Q: What surface does this minibinder cover on its target, a phage tail tube protein from Porphyromonas?

Target: MAGQKRTGYVNGSDIVLLVNVAKSGAESYKVLLGAKQHKLSVKSNTKTIVDKDMGNPKFQKKSVKTIDVSISVDCFVKLSDDGISAQEIEDLLYEGAEVKLRYGFRKTQQGDTYREGFFIIDSFEETSSAQEEMTFTASFSNSGEVKRVAASV

Starting binder: SELEERMQDNIDEMVEILEEYEAGEISDDEFQRLTYEQMFEMFEIADEINKHPDDEDLIDSVAKMLKDHKKDFERINEIMEEIFKEFLANN

Backbone model:
């Protein structure tokens, strides 16, 4: 039966934030390990656009309003092969990266529902602690097409 | 409008999750999971709103809604930070 939900108890630790690290071709998702802290930021922005026409004297300012939503996450430095590394995030940032994020089961089965959408990596900050664990903070601004998806595998 | 209702329902659900957590009715993991679900729903609603950038009444109404709940979002963020610090301390 297509679309049947998972049965039984679902452990909350099996639901993770994932990021597509593939630059082209087939998608490749890595886990943001230890992404337990999330800072939600929401605001209304107004952008001013000057619309200029070649050969026509049209000097208009346009205001475009948006609802901008972002999250900031704290993550451990990569501890396993399926975890994203600080370097992978930094590389995505250098590429001016619009990245696909996914929120769902670590291993997707047919009929699973997950959320996904596009985000821009705004910033990256690596934090060293004298107490052992290295972490990083990454900020993601929503860039669109966030939706609920049913897995087709 | 439908989008205004969706956003208000989303925020109301986040406030309910926050109240349940502060009452000790849900665990740290449940709070994070349920709040994450609502955050991604909020992203979806914002995407739909942003398809109508000329609808200033819609955007202004939603912006006011978000501003009115700023303290709730700040409290959610504080809890998330406390959960992470506790997790880090326990490894």

A: Mostly beta strands, where hydrophobic side chains lie among polar and charged ones. The binder meets them chiefly with helices 2 and 3. Every structure and binding outcome here is computed, not measured.

Q: Is F43R+E44I a stronger or weaker binder than the start?

A: Much stronger, by prediction, so it becomes the incumbent, the design that further changes build on. On helix 2, R43 gives up phenylalanine's packing against target I71 and F119 but hydrogen-bonds to target N142 and the G144 backbone. I44 trades a salt bridge with target R115 for contact with K147, still touching V146. This step cannot divide the credit.

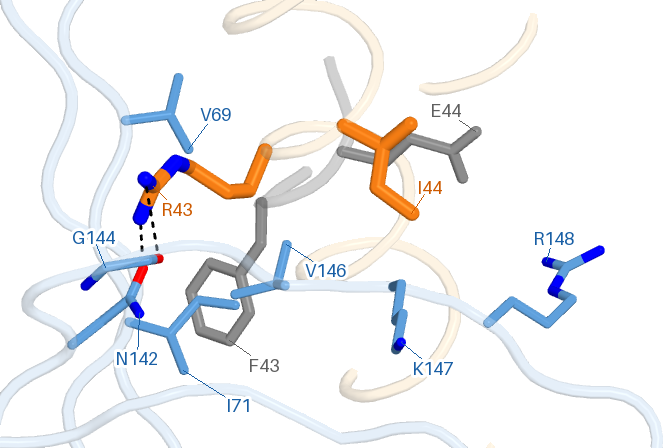
F43R+E44I, with old side chains gray, new ones orange and target residues blue, including N142, G144, V146 and K147. Each close-up shows one of several predicted models, with close polar atoms joined by dashes; the text follows the consensus of the predictions, so the two can differ.

Q: Is E37D+I44D+M80N likely to gain or lose affinity?

A: Likely to lose it, so the incumbent stays. Binder D37 forms salt bridges with target R115 and R148, but D44 loses V146 and K147, and N80 on helix 3 only grazes target H38. The lost packing may outweigh the new charge pairs.

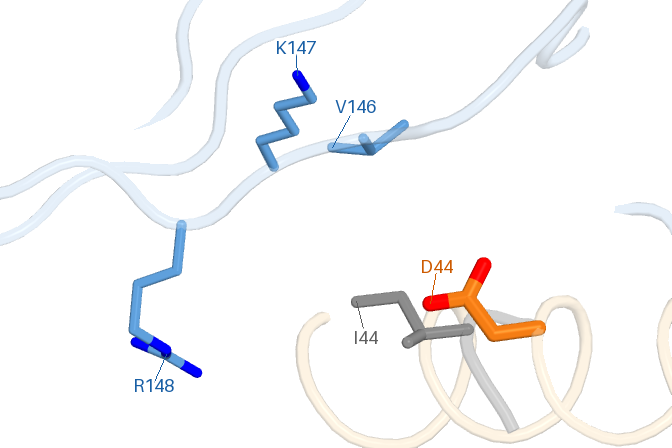
I44D beside target V146, K147 and R148.

Q: Before I order M80S, does it hurt binding?

A: No, it is predicted to be essentially neutral, and is not adopted. Methionine rests against target H38, whereas serine hydrogen-bonds to that residue's backbone, apparently an even trade.

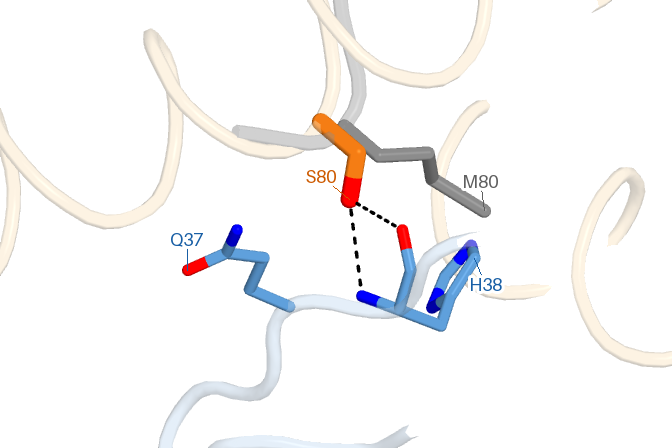
M80S beside target Q37 and H38.

Q: In which direction does E20M+R33K push binding?

A: Nowhere much in the prediction, so the incumbent stands. Position 20, on helix 1, has no lasting target contact either way. On helix 2, K33 keeps arginine's positive charge and its contact with target I15.

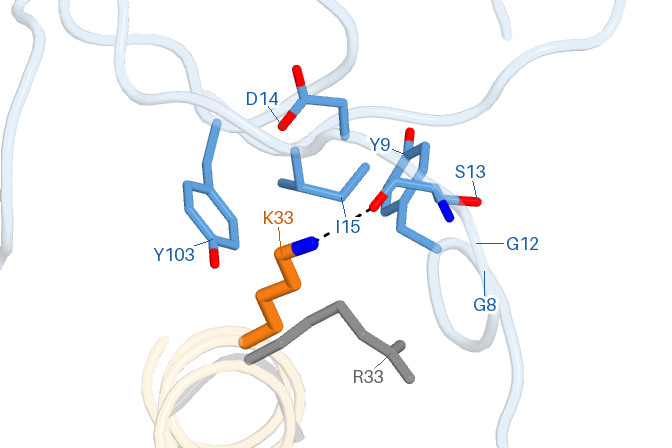
R33K near target G12, I15 and Y103.

Q: What happens to binding with E81N?

A: It likely goes down, and the change is dropped. This helix 3 glutamate forms a salt bridge with target K39, while the shorter, neutral asparagine merely brushes Q37. Losing the charge pair is the probable cost.

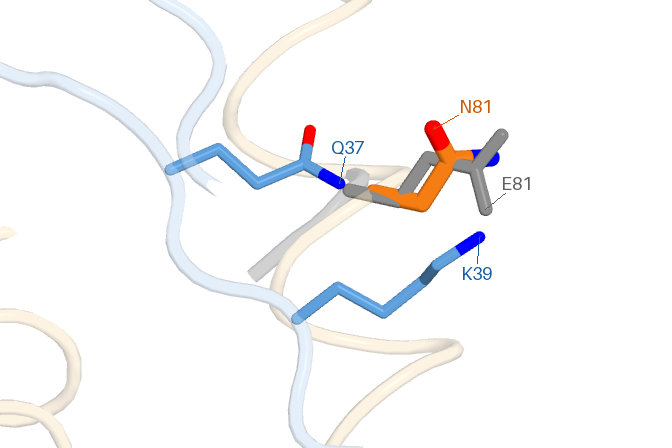
E81N beside target Q37 and K39.

Q: Does Q32D+R43I lose affinity?

A: Yes, a large loss is predicted, so it is set aside. On helix 2, D32 loses glutamine's hydrogen bond to the target's K36 backbone. I43 lies against target I71 and F119, but its side chain cannot replace arginine's hydrogen bonds. The binder also shifts, making blame harder to assign.

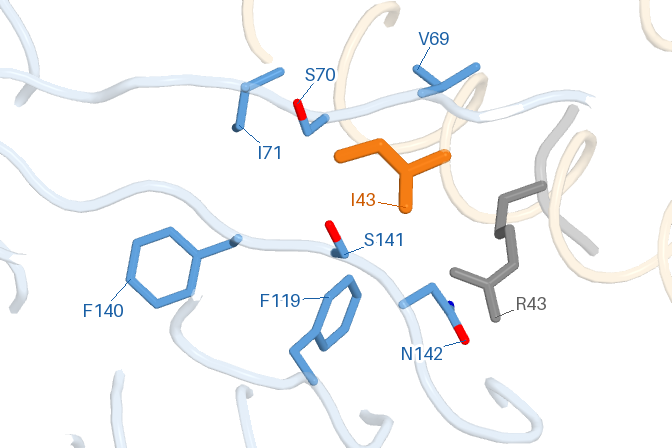
R43I among target V69, I71, F119 and N142.

Q: Is V62A stronger or weaker than the incumbent?

A: Neither; it is modelled about on par and is not kept. Alanine on helix 3 still reaches target I67. Binder I49 and L66 gain contact there as I59 loses it, perhaps compensating for the smaller side chain.

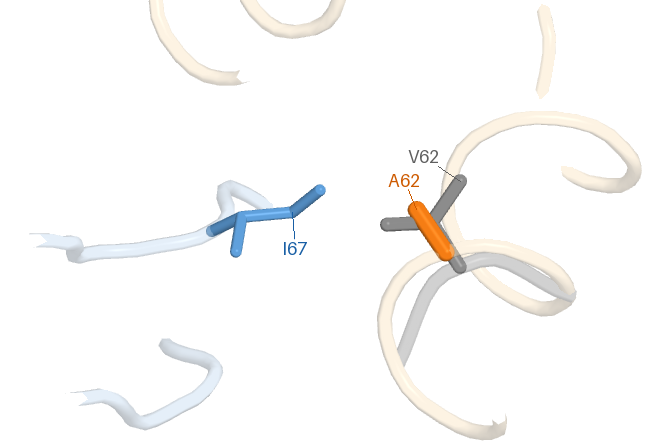
V62A beside target I67.

Q: Would you expect I44F+A63R to gain or lose affinity?

A: To lose a great deal, so the incumbent stays. On helix 3, R63 settles against target S44, K65 and I67, where alanine hardly reaches. But F44 loses target V146 and K147, and binder R43 loses its bond to G144. The ring may fit poorly and disturb its neighbour, though neither change is isolated.

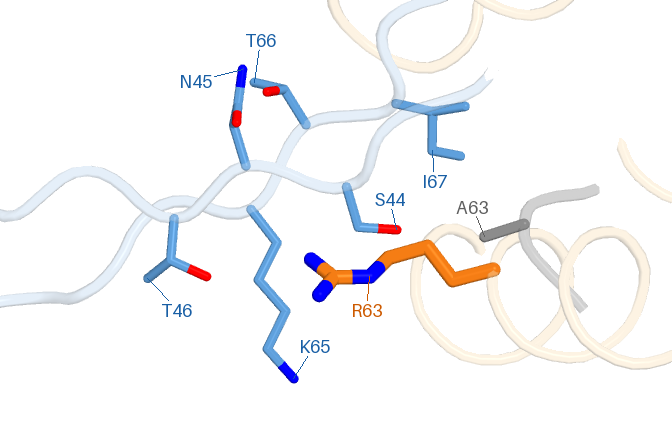
A63R near target S44, K65 and I67.

Q: Before Q32D+Y36L+M80S goes on the order sheet, does it hurt binding?

A: No, it is predicted to help, and becomes the incumbent. All three changes surround target H38. D32 touches it instead of bonding to the target's K36 backbone, S80 bonds to the H38 backbone, and binder T35 gains a hydrogen bond to H38. On helix 2, L36 keeps tyrosine's contacts with target H38 and Y103 and adds K36. The smaller leucine may let this region fit better, but the gain belongs to the set.

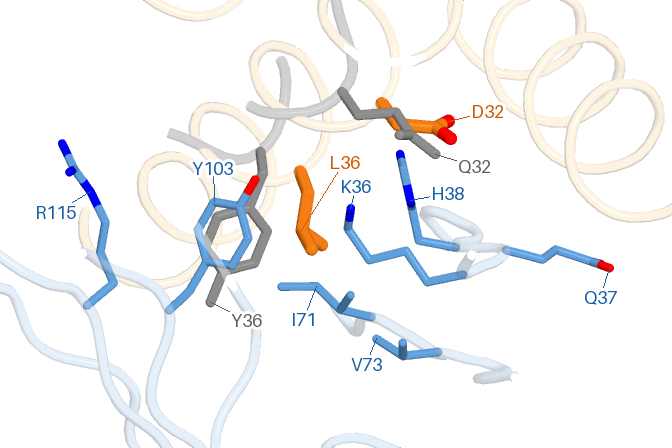
Y36L+Q32D near target K36, H38 and Y103.

Q: Which way does D32H move binding?

A: Downward, as modelled, so D32 stays. Histidine keeps the contact with target H38 and adds hydrogen bonds to it and the K36 backbone. Meanwhile binder L36 loses target K36, and binder F84 and F87 lose A35. These mixed contacts do not clearly explain the decline.

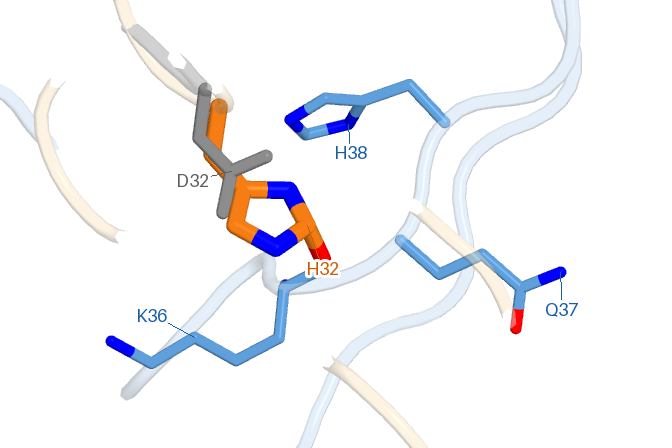
D32H beside target K36, Q37 and H38.

Q: What becomes of binding with F73L+F87Y?

A: It likely stays put, and neither helix 3 change is kept. L73 still touches target L40, while Y87 retains target A35 and F76 and adds G34. Both seem to preserve the packing that phenylalanine provides.

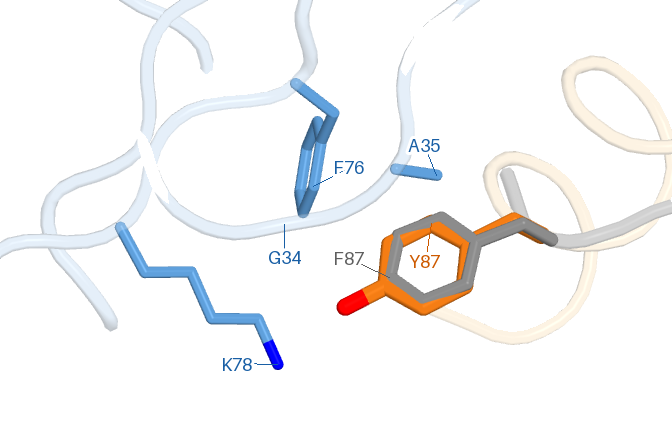
F87Y near target G34, A35 and F76.

Q: Does F40R+F73L cost affinity?

A: Yes, the predicted loss is large, and the pair is discarded. Binder F40, on helix 2, nestles among target I71, Y103, R115, F119 and V146. The variant cannot be placed reliably, so its contacts are unknown. Since F73L is tolerated in the previous step, suspicion falls on F40R, which would put a positive charge into a largely hydrophobic patch beside R115.

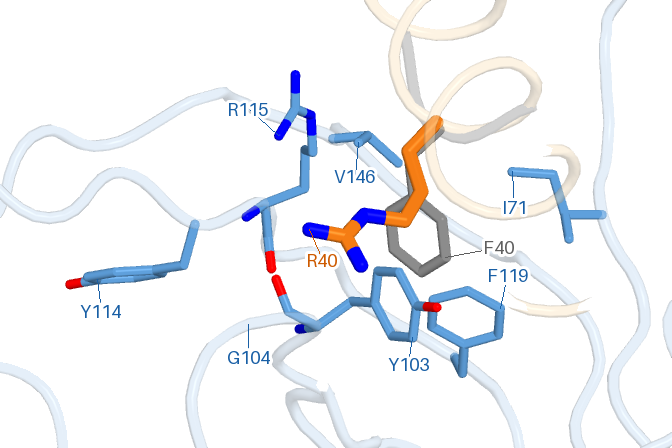
F40R, with the variant overlaid on the incumbent's pose, among target I71, Y103, R115, F119 and V146.

Q: Does E37D+S80F+F84E make a stronger or weaker binder?

A: Weaker, by prediction, so the incumbent holds. D37 keeps the salt bridge with target R115, and F80 touches target H38 without serine's backbone bond. On helix 3, E84 gives up phenylalanine's broad packing, including target A35 and F76, and sits near the negatively charged D74. Repulsion and lost packing plausibly contribute, though the changes are not separated.

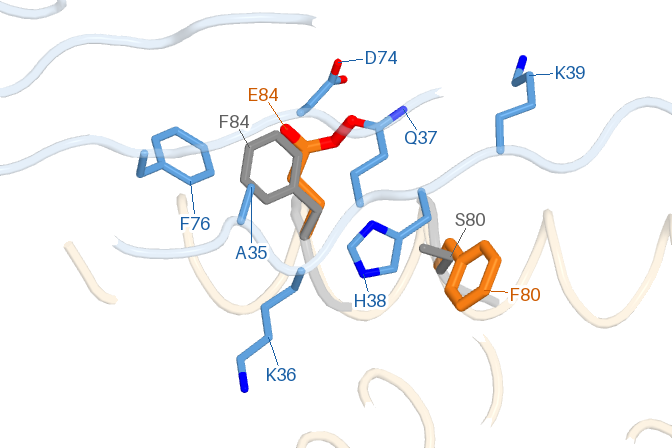
F84E+S80F near target Q37, H38, D74 and F76.

Q: Assess E56K: is affinity likely to rise or fall?

A: Likely to rise, making this the incumbent. Neither residue at this helix 3 position touches the target steadily. Elsewhere, binder F73 gains target V42 and binder F84 loses C75, which leaves the improvement without a clear explanation.

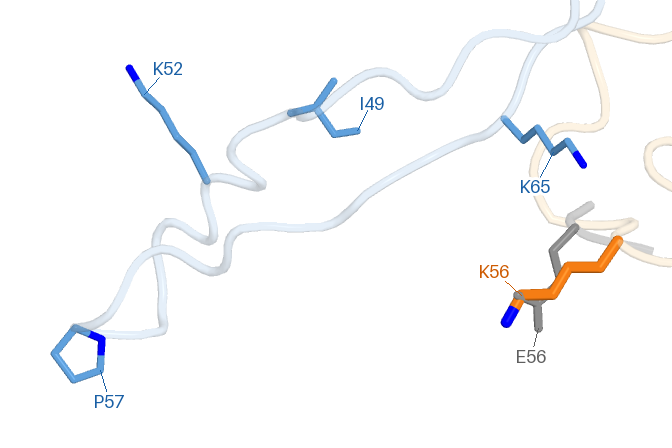
E56K with target I49, K52, P57 and K65.

Q: If I order R43I on its own, does binding suffer?

A: Yes, badly in the prediction, so R43 stays. Arginine hydrogen-bonds to target N142 and the backbones of V69 and G144. Isoleucine touches V69, I71, F140 and their neighbours but makes none of those bonds. This isolated change suggests that the site rewards a long hydrogen-bond donor over hydrophobic packing alone.

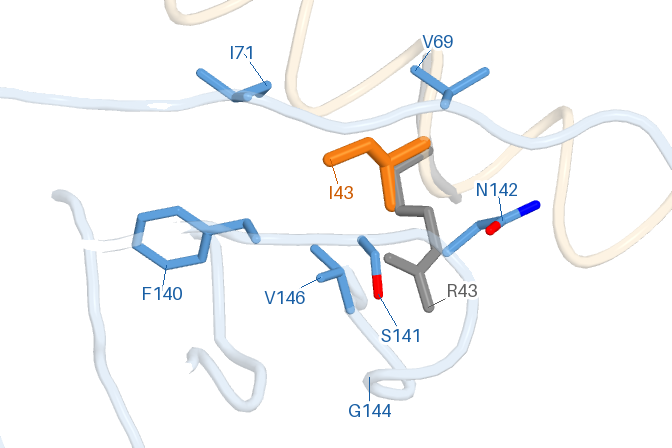
R43I among target V69, I71, F140, N142 and G144.

Q: In which direction does L36Y push binding?

A: Sharply downward, as computed, so L36 stays. Tyrosine reaches target I71 and V73 but leaves K36. Binder R33 also loses its backbone hydrogen bond to target Y103, and binder E37 its salt bridge with R115. In this background, the larger ring appears to unsettle its neighbours.

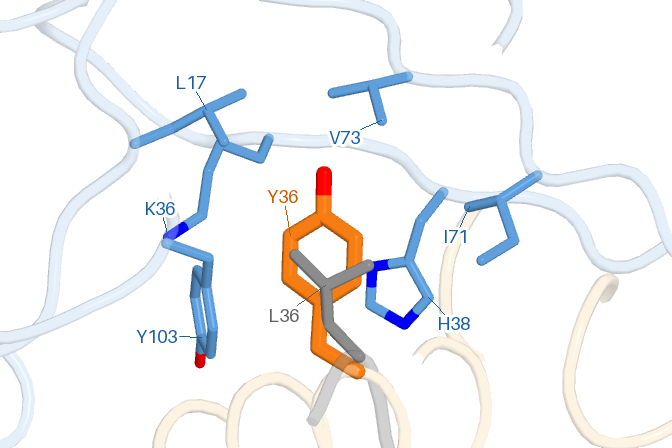
L36Y among target K36, H38, I71, V73 and Y103.

Q: Which design comes out best overall?

A: The one carrying Q32D+Y36L+F43R+E44I+E56K+M80S. It is predicted to bind far better than the start, with a confidently modelled interface.

Final binder: SELEERMQDNIDEMVEILEEYEAGEISDDEFDRLTLEQMFEMRIIADEINKHPDDKDLIDSVAKMLKDHKKDFERINEISEEIFKEFLANN

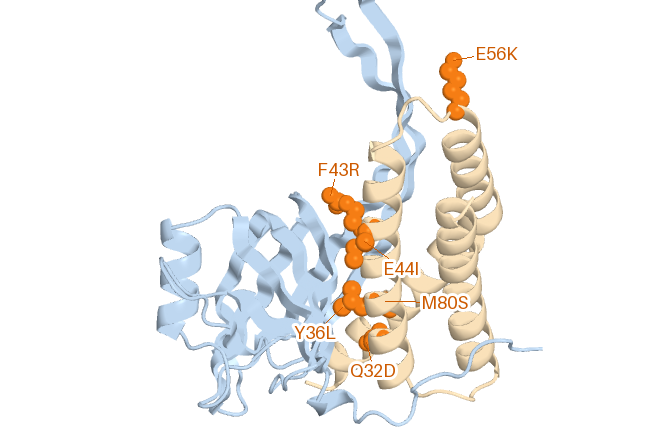
The final complex, with the target pale blue, the binder pale orange and side chains that differ from the start as orange spheres.

Q: What does this target want from a binder?

A: On helix 2, the predictions favor phenylalanine at 40 in the hydrophobic patch around target I71 and F119, arginine at 43 bonding to target N142 and nearby backbone, and leucine over tyrosine at 36. Isoleucine at 44, against target V146, also looks suitable, though its evidence comes from combined changes. Aspartate is preferred to histidine at 32.

On helix 3, they favor glutamate over asparagine at 81, lysine over glutamate at 56, and probably an aromatic ring at 84 against target F76. Binder positions 62, 73 and 87 tolerate conservative changes, and 80 accepts methionine or serine.

They argue against trading the hydrogen bonds at 43 for packing and, less certainly, against positive charge at 40, aspartate or phenylalanine at 44, and an acid at 84 beside target D74.